# Antibody Fv design against a bacterial SnoaL-like domain-containing protein

Target sequence: MKASVINQNSANETLIRELYRIAEEQDTQGFVDLFAEDGYFWDVSAGTKYYGQDIGKTVDVYATAFPDMHRELYDLYVLENENTVVVELSLNGTHKGPLELPSGTIPATNKTMQTPCCDVFKIENGKIKSFHCYTAATILLGQLGIF

Starting Fv, with each chain numbered sequentially: VH: QVQLQESGPGLVAPSQSLSITCTVSGFPDNDYTINWVRQPPGKGLEWLGMIRSNGSTRYNSALKSRLSISKDNSKSQVFLKMNSLHTDDTARYYCARRHKNGLEYWGQGTTVTVSS VL: DIVLTQSPASLSASVGETVTITCRASGNVNGKLAWYQQKQGKSPQLLVYYATMLEDGVPSRFSGSGSGTQYSLKINSLQPDDFGSYYCQHNYFPATFGGGTKLEIK

Predicted structure:
């Protein structure tokens, strides 16, 4: 019998929950610091990868557009044998600043977003090696009235 | 309900060390970032440093060599230590919790007087 | 380090007036700027985070604005309870506070 099961959160789950907490605080350098030196963030919907200090732009772009941004986590799946965490969430906020996309900049619309997202993390040596962010961009753009 | 309470030594002699404890309650876990801020009498606010929930720290550049911030999660306590005190270190010392890019919850502060 | 310069350092105004306090940063803080009110003998209270977002419970007569290196706090229709000191703060680490603005009743 195991001595205790009250510490159910894996180190990988703890790391990923810390990442979302730091993002919630808009703590850009704290967010970057959770990545491995050669780690990256892939904005899959935009087709852009960010390395090193540039990873911080992924926090700053959304904080600028949605200063009240909140990430609501629905489910968190820990694949221990794969060093992988998968998170289903929504991105929520009021569009009060410019949103810079690869296709152009969307001026503030004052509309709200509640956009589904799936995040896939690979972890190595207690650091994020890769973060693949699958944002439902069609829903986001529809909520902002672009189409 | 979130509460922060500072406790410190009150009076300390120059060249000695200062230790202040911030006791945090009303959070469901130790998932918080704590900042330390001081205010000398009749003067403005001065940021001292911070500790994240994962224990990483940042410090005021001018005071970095004299500062140390640590935590004890089992007691929900955060500690500020400052070495080599001067009379200019006389101030009211606050702990505060970060929310977004602001300090949302503040303790009432504790006054430390550095005097012979 | 980024230095914040608040102006004015002090300001006298009457109930019902509108006042503006400014905060200039020595470098771009990307909207990571907060405003605080401090009444005498009390702890600071957060008014605005991320330059423009009012903290819960803050009256709508307060508003924050600005970007880059230039930021402002506006108080419309001053009330007796609004007199005190105001501070800006950035948290582009290491964080710093502005020098403060004392708002006094005329």
């Amino acid at each position: 019998m195991k001595a205790s099961v009250i510490n159910q959160n894996s180190a990988n789950e703890t790391l990923i929950r810390e990442l979302y907490r730091i993002a919630e605080e808009q703590d850009t350098q704290g967010f970057v610091d959770l990545f491995a030196e050669d780690g990256y963030f892939w904005d899959v919907s935009a087709g852009t990868k960010y390395y090193g200090q540039d990873i911080g732009k992924t926090v700053d772009v959304y904080a600028t557009a949605f200063p009240d941004m909140h990430r609501e986590l629905y489910d968190l799946y820990v694949l221990e044998n794969e060093n992988t965490v998968v998170v289903e969430l929504s991105l929520n906020g009021t569009h009060k600043g410019p949103l810079e996309l690869p296709s152009g900049t969307i001026p503030a619309t004052n509309k709200t977003m509640q956009t589904p997202c799936c995040d896939v993390f690979k972890i190595e040596n207690g650091k994020i090696k890769s973060f693949h962010c699958y944002t439902a961009a069609t829903i986001l753009l529809g909520q902002l009235g672009i189409f | 309900q979130v509460q922060l309470q500072e406790s410190g030594p009150g009076l300390v002699a120059p060249s000695q060390s200062l230790s202040i404890t911030c006791t945090v309650s009303g959070f469901p876990d130790n998932d918080y970032t704590i900042n330390w801020v001081r205010q000398p009498p009749g003067k403005g606010l001065e940021w001292l440093g911070m500790i994240r929930s994962n224990g990483s720290t940042r410090y005021n550049s001018a005071l970095k060599s004299r500062l140390s911030i640590s935590k004890d999660n089992s007691k929900s306590q955060v500690f500020l230590k400052m070495n080599s005190l001067h009379t200019d270190d006389t101030a009211r010392y606050y702990c505060a919790r970060r929310h977004k890019n602001g300090l949302e919850y503040w303790g009432q502060g504790t006054t430390v007087t550095v005097s012979s | 380090d980024i230095v914040l310069t608040q102006s004015p350092a002090s300001l006298s105004a009457s109930v019902g007036e509108t006042v503006t306090i400014t905060c200039r940063a020595s470098g771009n803080v990307n909207g990571k700027l907060a405003w605080y009110q401090q009444k005498q003998g009390k702890s600071p209270q957060l008014l605005v985070y991320y330059a423009t977002m009012l903290e819960d419970g803050v009256p709508s007569r307060f508003s924050g604005s600005g970007s880059g290196t230039q930021y402002s706090l506006k108080i419309n229709s001053l009330q007796p309870d609004d007199f005190g000191s105001y501070y800006c703060q950035h948290n582009y680490f290491p964080a710093t506070f502005g020098g403060g603005t004392k708002l006094e009743i005329k």

All structures and binding changes described here come from computer prediction, not from laboratory measurement.

## Heavy-chain Thr33Val + light-chain Tyr49His

This design is a large predicted loss against the starting Fv, the initial baseline, and no reliable binding mode emerges. Heavy-chain Thr33, in CDR-H1, hydrogen-bonds to target Arg21 and Glu25, which valine's side chain cannot do. Light-chain Tyr49, a framework residue, only grazes target Pro67 and Asp68. The missing threonine hydroxyl is the likelier cause, though neither change is tested alone.

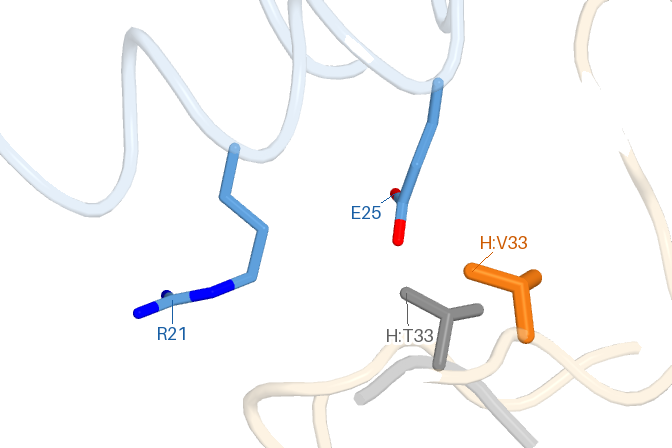
Heavy-chain Thr33Val beside target Arg21 and Glu25, with the old side chain gray, the new one orange and target residues blue. These views use one predicted model apiece and draw its polar contacts as dashes; a bond that most other predictions lack is treated as absent in the text.

## Heavy-chain Asn54Ala + light-chain Lys32Gln

The pair comes out ahead in the prediction and becomes the baseline. Heavy-chain Ala54 rests against target Glu18 as asparagine did, although heavy-chain Ser53 loses its hydrogen bond there. In CDR-L1, light-chain Lys32 forms a salt bridge with target Asp60 and hydrogen-bonds to target Thr28 and the Gln26 backbone. Glutamine hydrogen-bonds to Thr28 and Asp60, and light-chain Tyr92 gains a bond to Asp60. Neutral donors may suit this acid, but the two changes cannot be separated.

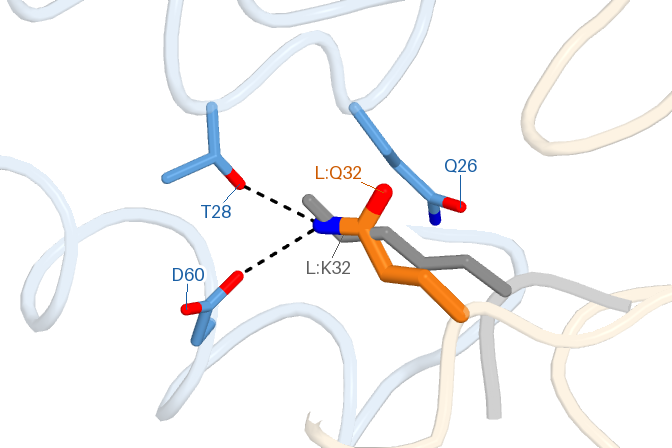
Light-chain Lys32Gln with target Gln26, Thr28 and Asp60.

## Heavy-chain Thr33Arg + Lys100Asn

A large predicted loss follows, with no dependable placement of the Fv. In the baseline, heavy-chain Lys100 reaches from CDR-H3 to form a salt bridge with target Glu24 and hydrogen bonds to the target backbone at Glu24 and Met69. Asparagine is shorter and uncharged, while arginine may be too bulky where heavy-chain Thr33 meets target Glu25. Either could be responsible.

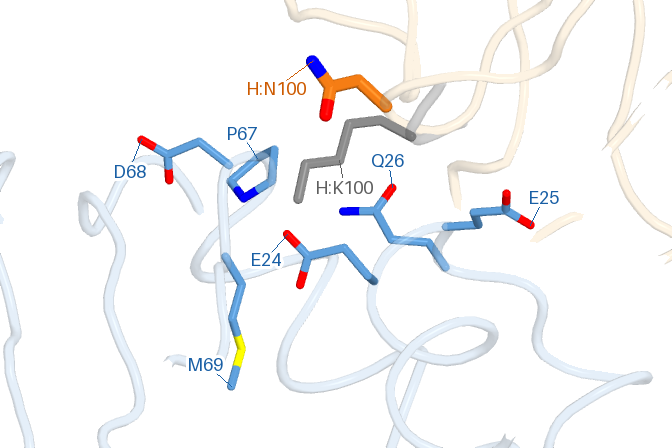
Heavy-chain Lys100Asn, overlaid on the baseline pose, with target Glu24, Glu25, Gln26, Pro67, Asp68 and Met69.

## Heavy-chain Thr33Gly + Ser53Lys

This design falls far behind in the prediction, and its pose is uncertain. Glycine removes the hydroxyl that binds target Glu25. Lysine puts a long, positive side chain where serine lightly touches target Glu18 and Arg21. Valine, arginine and glycine all lack the Thr33 hydroxyl, which suggests that it matters, but each comes with a second change.

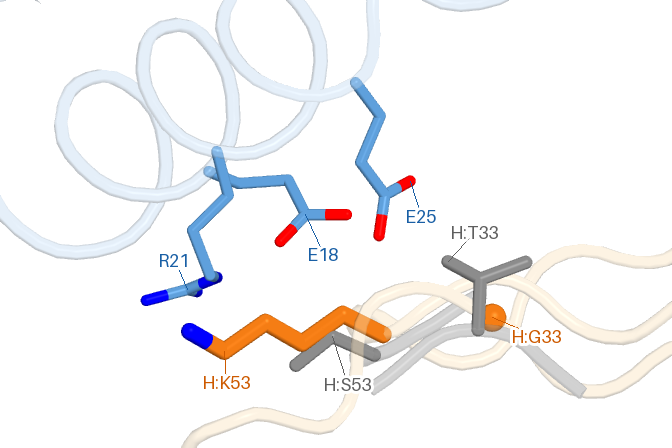
Heavy-chain Ser53Lys + Thr33Gly, overlaid on the baseline pose, with target Glu18, Arg21 and Glu25.

## Light-chain Phe93Glu

The change gives a predicted gain and joins the baseline. In CDR-L3, phenylalanine lies against target Asp27, whereas glutamate lies against target Gln29. It also brings negative charge near target Asp27 and Asp33, which is normally unfavorable, so the contacts do not readily explain the result.

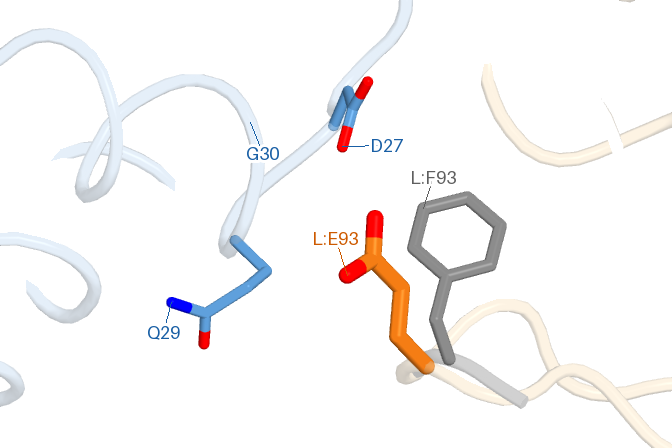
Light-chain Phe93Glu with target Asp27, Gln29 and Gly30.

## Heavy-chain Arg52Tyr

Tyrosine comes out far behind in the prediction. The CDR-H2 arginine packs against target Ile22 and forms a salt bridge with target Asp27. Tyrosine keeps the packing but offers Asp27 only a neutral hydrogen bond. Heavy-chain Lys100 also loses its contacts with target Gln26 and the Glu24 backbone. Arginine's particular way of pairing with Asp27 may help seat the neighboring loops.

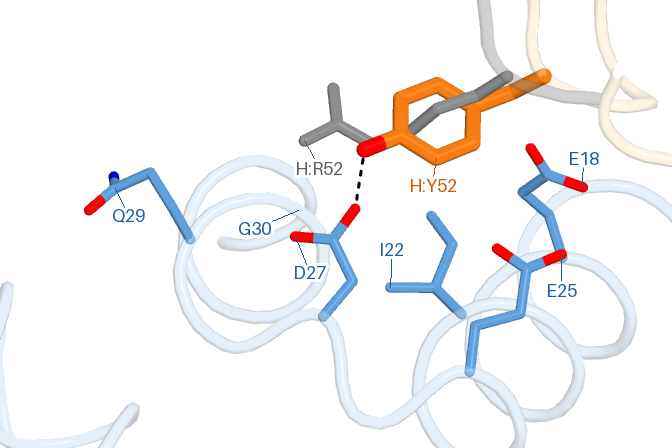
Heavy-chain Arg52Tyr with target Glu18, Ile22, Glu25, Asp27, Gln29 and Gly30.

## Heavy-chain Arg52His + Asn101Asp

The result is a large predicted loss, without a trustworthy pose. Histidine is short and mostly neutral, so it is unlikely to reproduce the salt bridge to target Asp27. Heavy-chain Asn101 only brushes target Glu25 and Gln26, and aspartate would add negative charge beside that glutamate. Both changes plausibly hurt.

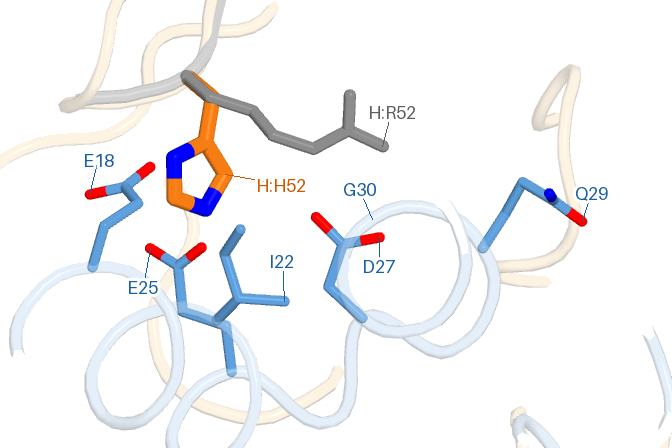
Heavy-chain Arg52His, overlaid on the baseline pose, with target Glu18, Ile22, Glu25, Asp27, Gln29 and Gly30.

## Heavy-chain Ile34Met + light-chain Glu55Ile

These changes yield a predicted gain and are carried forward. Neither position, in CDR-H1 and CDR-L2 respectively, makes a consistent target contact before or after. Heavy-chain Thr33 does gain a backbone hydrogen bond to target Glu25. A subtle loop adjustment or less negative charge near an acidic surface could contribute, but any effect appears indirect and cannot be assigned to one change.

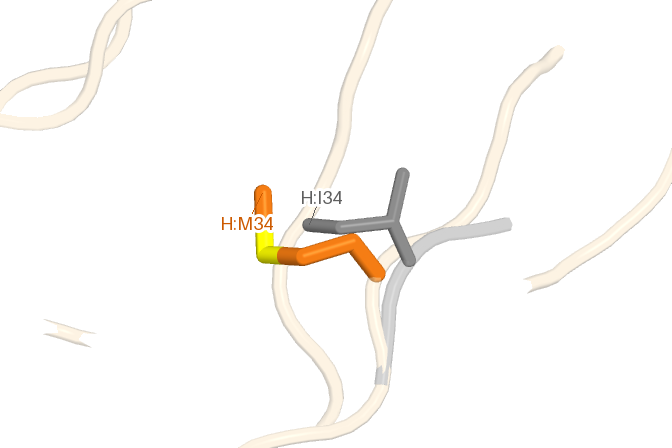
Heavy-chain Ile34Met, with no target residue near enough to draw.

## Heavy-chain Ala54Asp + light-chain Asn30Tyr

In the prediction, this design lands far behind the baseline. Heavy-chain Asp54 still packs against target Glu18, but it loses alanine's backbone hydrogen bond and sets one acid beside another. Light-chain Asn30 packs against and hydrogen-bonds to target Asp60, which tyrosine hardly reaches. Repulsion and lost hydrogen bonds may both contribute.

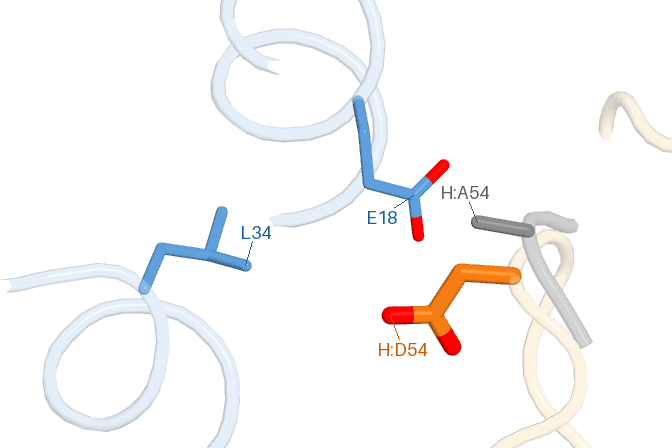
Heavy-chain Ala54Asp with target Glu18 and Leu34.

## Heavy-chain Arg52Tyr + Asn101Thr

The combination is a large predicted loss. Heavy-chain Tyr52 touches target Ile22 and hydrogen-bonds to target Asp27, while heavy-chain Arg98 takes up a salt bridge with that acid. Heavy-chain Thr101 packs against target Gln26 without asparagine's backbone hydrogen bond, and heavy-chain Thr33 loses its backbone bond to target Glu25. The substitute salt bridge apparently does not make up for Arg52.

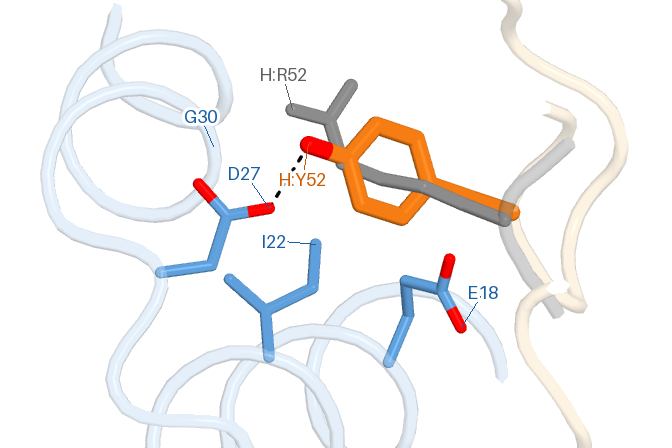
Heavy-chain Arg52Tyr with target Glu18, Ile22, Asp27 and Gly30.

## Light-chain Tyr49Arg + Tyr50Phe

This pair comes out behind in the prediction. Light-chain Arg49 trades packing against target Pro67 for hydrogen bonds to its backbone and to target Gln26. Light-chain Phe50 still covers target Ala63 and Thr64, but loses tyrosine's hydrogen bond to Thr64 and its packing against Gln26 and Pro67. At Gln26, a hydrogen bond from heavy-chain Arg98 appears while that from heavy-chain Asn101 disappears. The new polar contacts seem not to repay what the tyrosines provide.

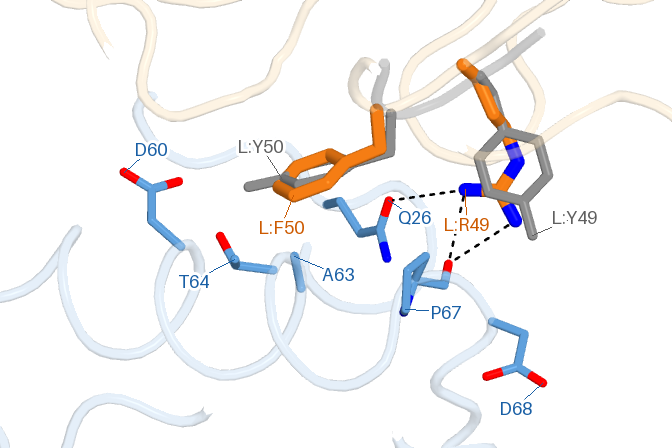
Light-chain Tyr50Phe + Tyr49Arg with target Gln26, Asp60, Ala63, Thr64, Pro67 and Asp68.

## Heavy-chain Arg52Met

Methionine brings a large predicted loss and no credible pose. It could in principle pack against target Ile22, but it cannot form a salt bridge with target Asp27. A long, flexible side chain alone seems insufficient.

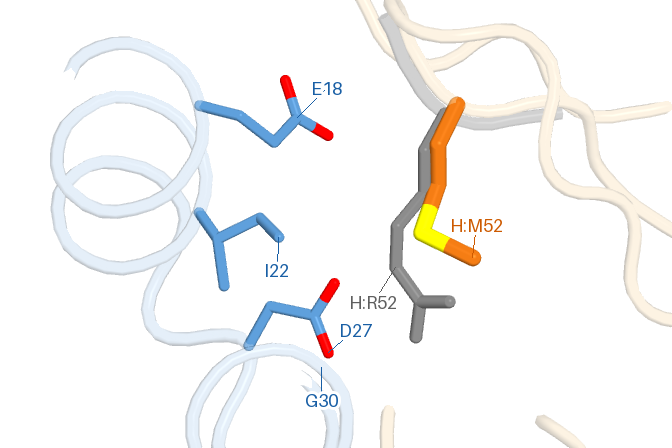
Heavy-chain Arg52Met, overlaid on the baseline pose, with target Glu18, Ile22, Asp27 and Gly30.

## Light-chain Glu93Leu

The prediction is about level with the baseline, so glutamate stays. Leucine removes the like-charge approach to target Asp27 and Asp33, but gives up the packing against target Gln29 and only skims Asp27. These effects may cancel, or the earlier gain may owe more to removing phenylalanine than to adding glutamate.

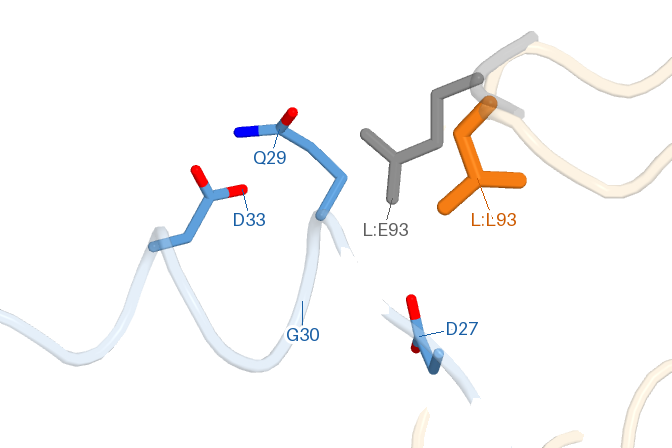
Light-chain Glu93Leu with target Asp27, Gln29, Gly30 and Asp33.

## Heavy-chain Arg52Lys

Lysine finishes far behind in the prediction, with no reliable pose. It keeps the positive charge, so charge alone does not explain what arginine does here. Packing against target Ile22 while pairing with target Asp27 probably takes arginine's reach and flat guanidinium group.

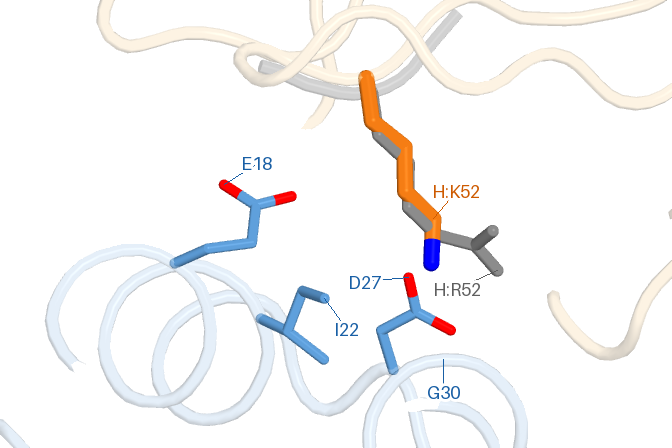
Heavy-chain Arg52Lys, overlaid on the baseline pose, with target Glu18, Ile22, Asp27 and Gly30.

## Best design and what the target favors

The best design combines heavy-chain Ile34Met + Asn54Ala with light-chain Lys32Gln + Glu55Ile + Phe93Glu. It is a large predicted gain over the start, with a confidently modelled interface.

Its sequence: VH: QVQLQESGPGLVAPSQSLSITCTVSGFPDNDYTMNWVRQPPGKGLEWLGMIRSAGSTRYNSALKSRLSISKDNSKSQVFLKMNSLHTDDTARYYCARRHKNGLEYWGQGTTVTVSS VL: DIVLTQSPASLSASVGETVTITCRASGNVNGQLAWYQQKQGKSPQLLVYYATMLIDGVPSRFSGSGSGTQYSLKINSLQPDDFGSYYCQHNYEPATFGGGTKLEIK

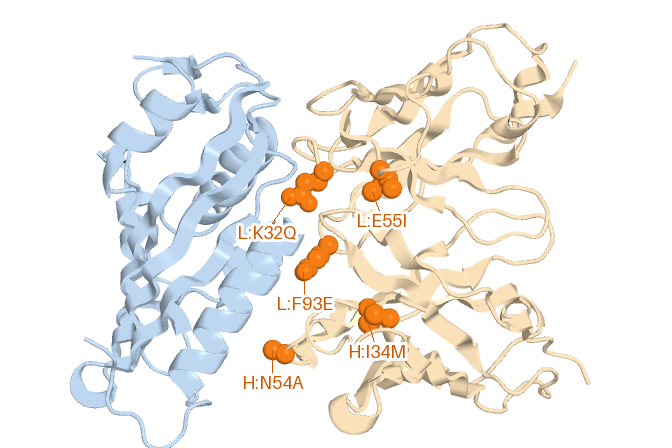
The whole final complex, with the target pale blue, the Fv pale orange and side chains that differ from the start as orange spheres.

The predictions favor precisely placed positive groups and hydrogen-bond donors against this acidic surface. The clearest preference is for arginine at heavy-chain 52, spanning target Ile22 and Asp27. The heavy chain also holds target Glu25 through Thr33 and Arg98, Glu24 through Lys100 and Asp33 through Arg58, although these residues are not tested singly.

On the light chain, the favored arrangement surrounds target Asp60 with the neutral donors Asn30, Gln32 and Tyr92, and lays Tyr49 and Tyr50 over the target patch formed by Ala63, Thr64 and Pro67. Light-chain 93 does better with glutamate or leucine than with phenylalanine.

The predictions argue against replacing heavy-chain Arg52, even with lysine. On the weaker evidence of paired changes, they also disfavor removing the hydroxyls of heavy-chain Thr33 and light-chain Tyr50, shortening heavy-chain Lys100, or placing acids at heavy-chain 54 and 101.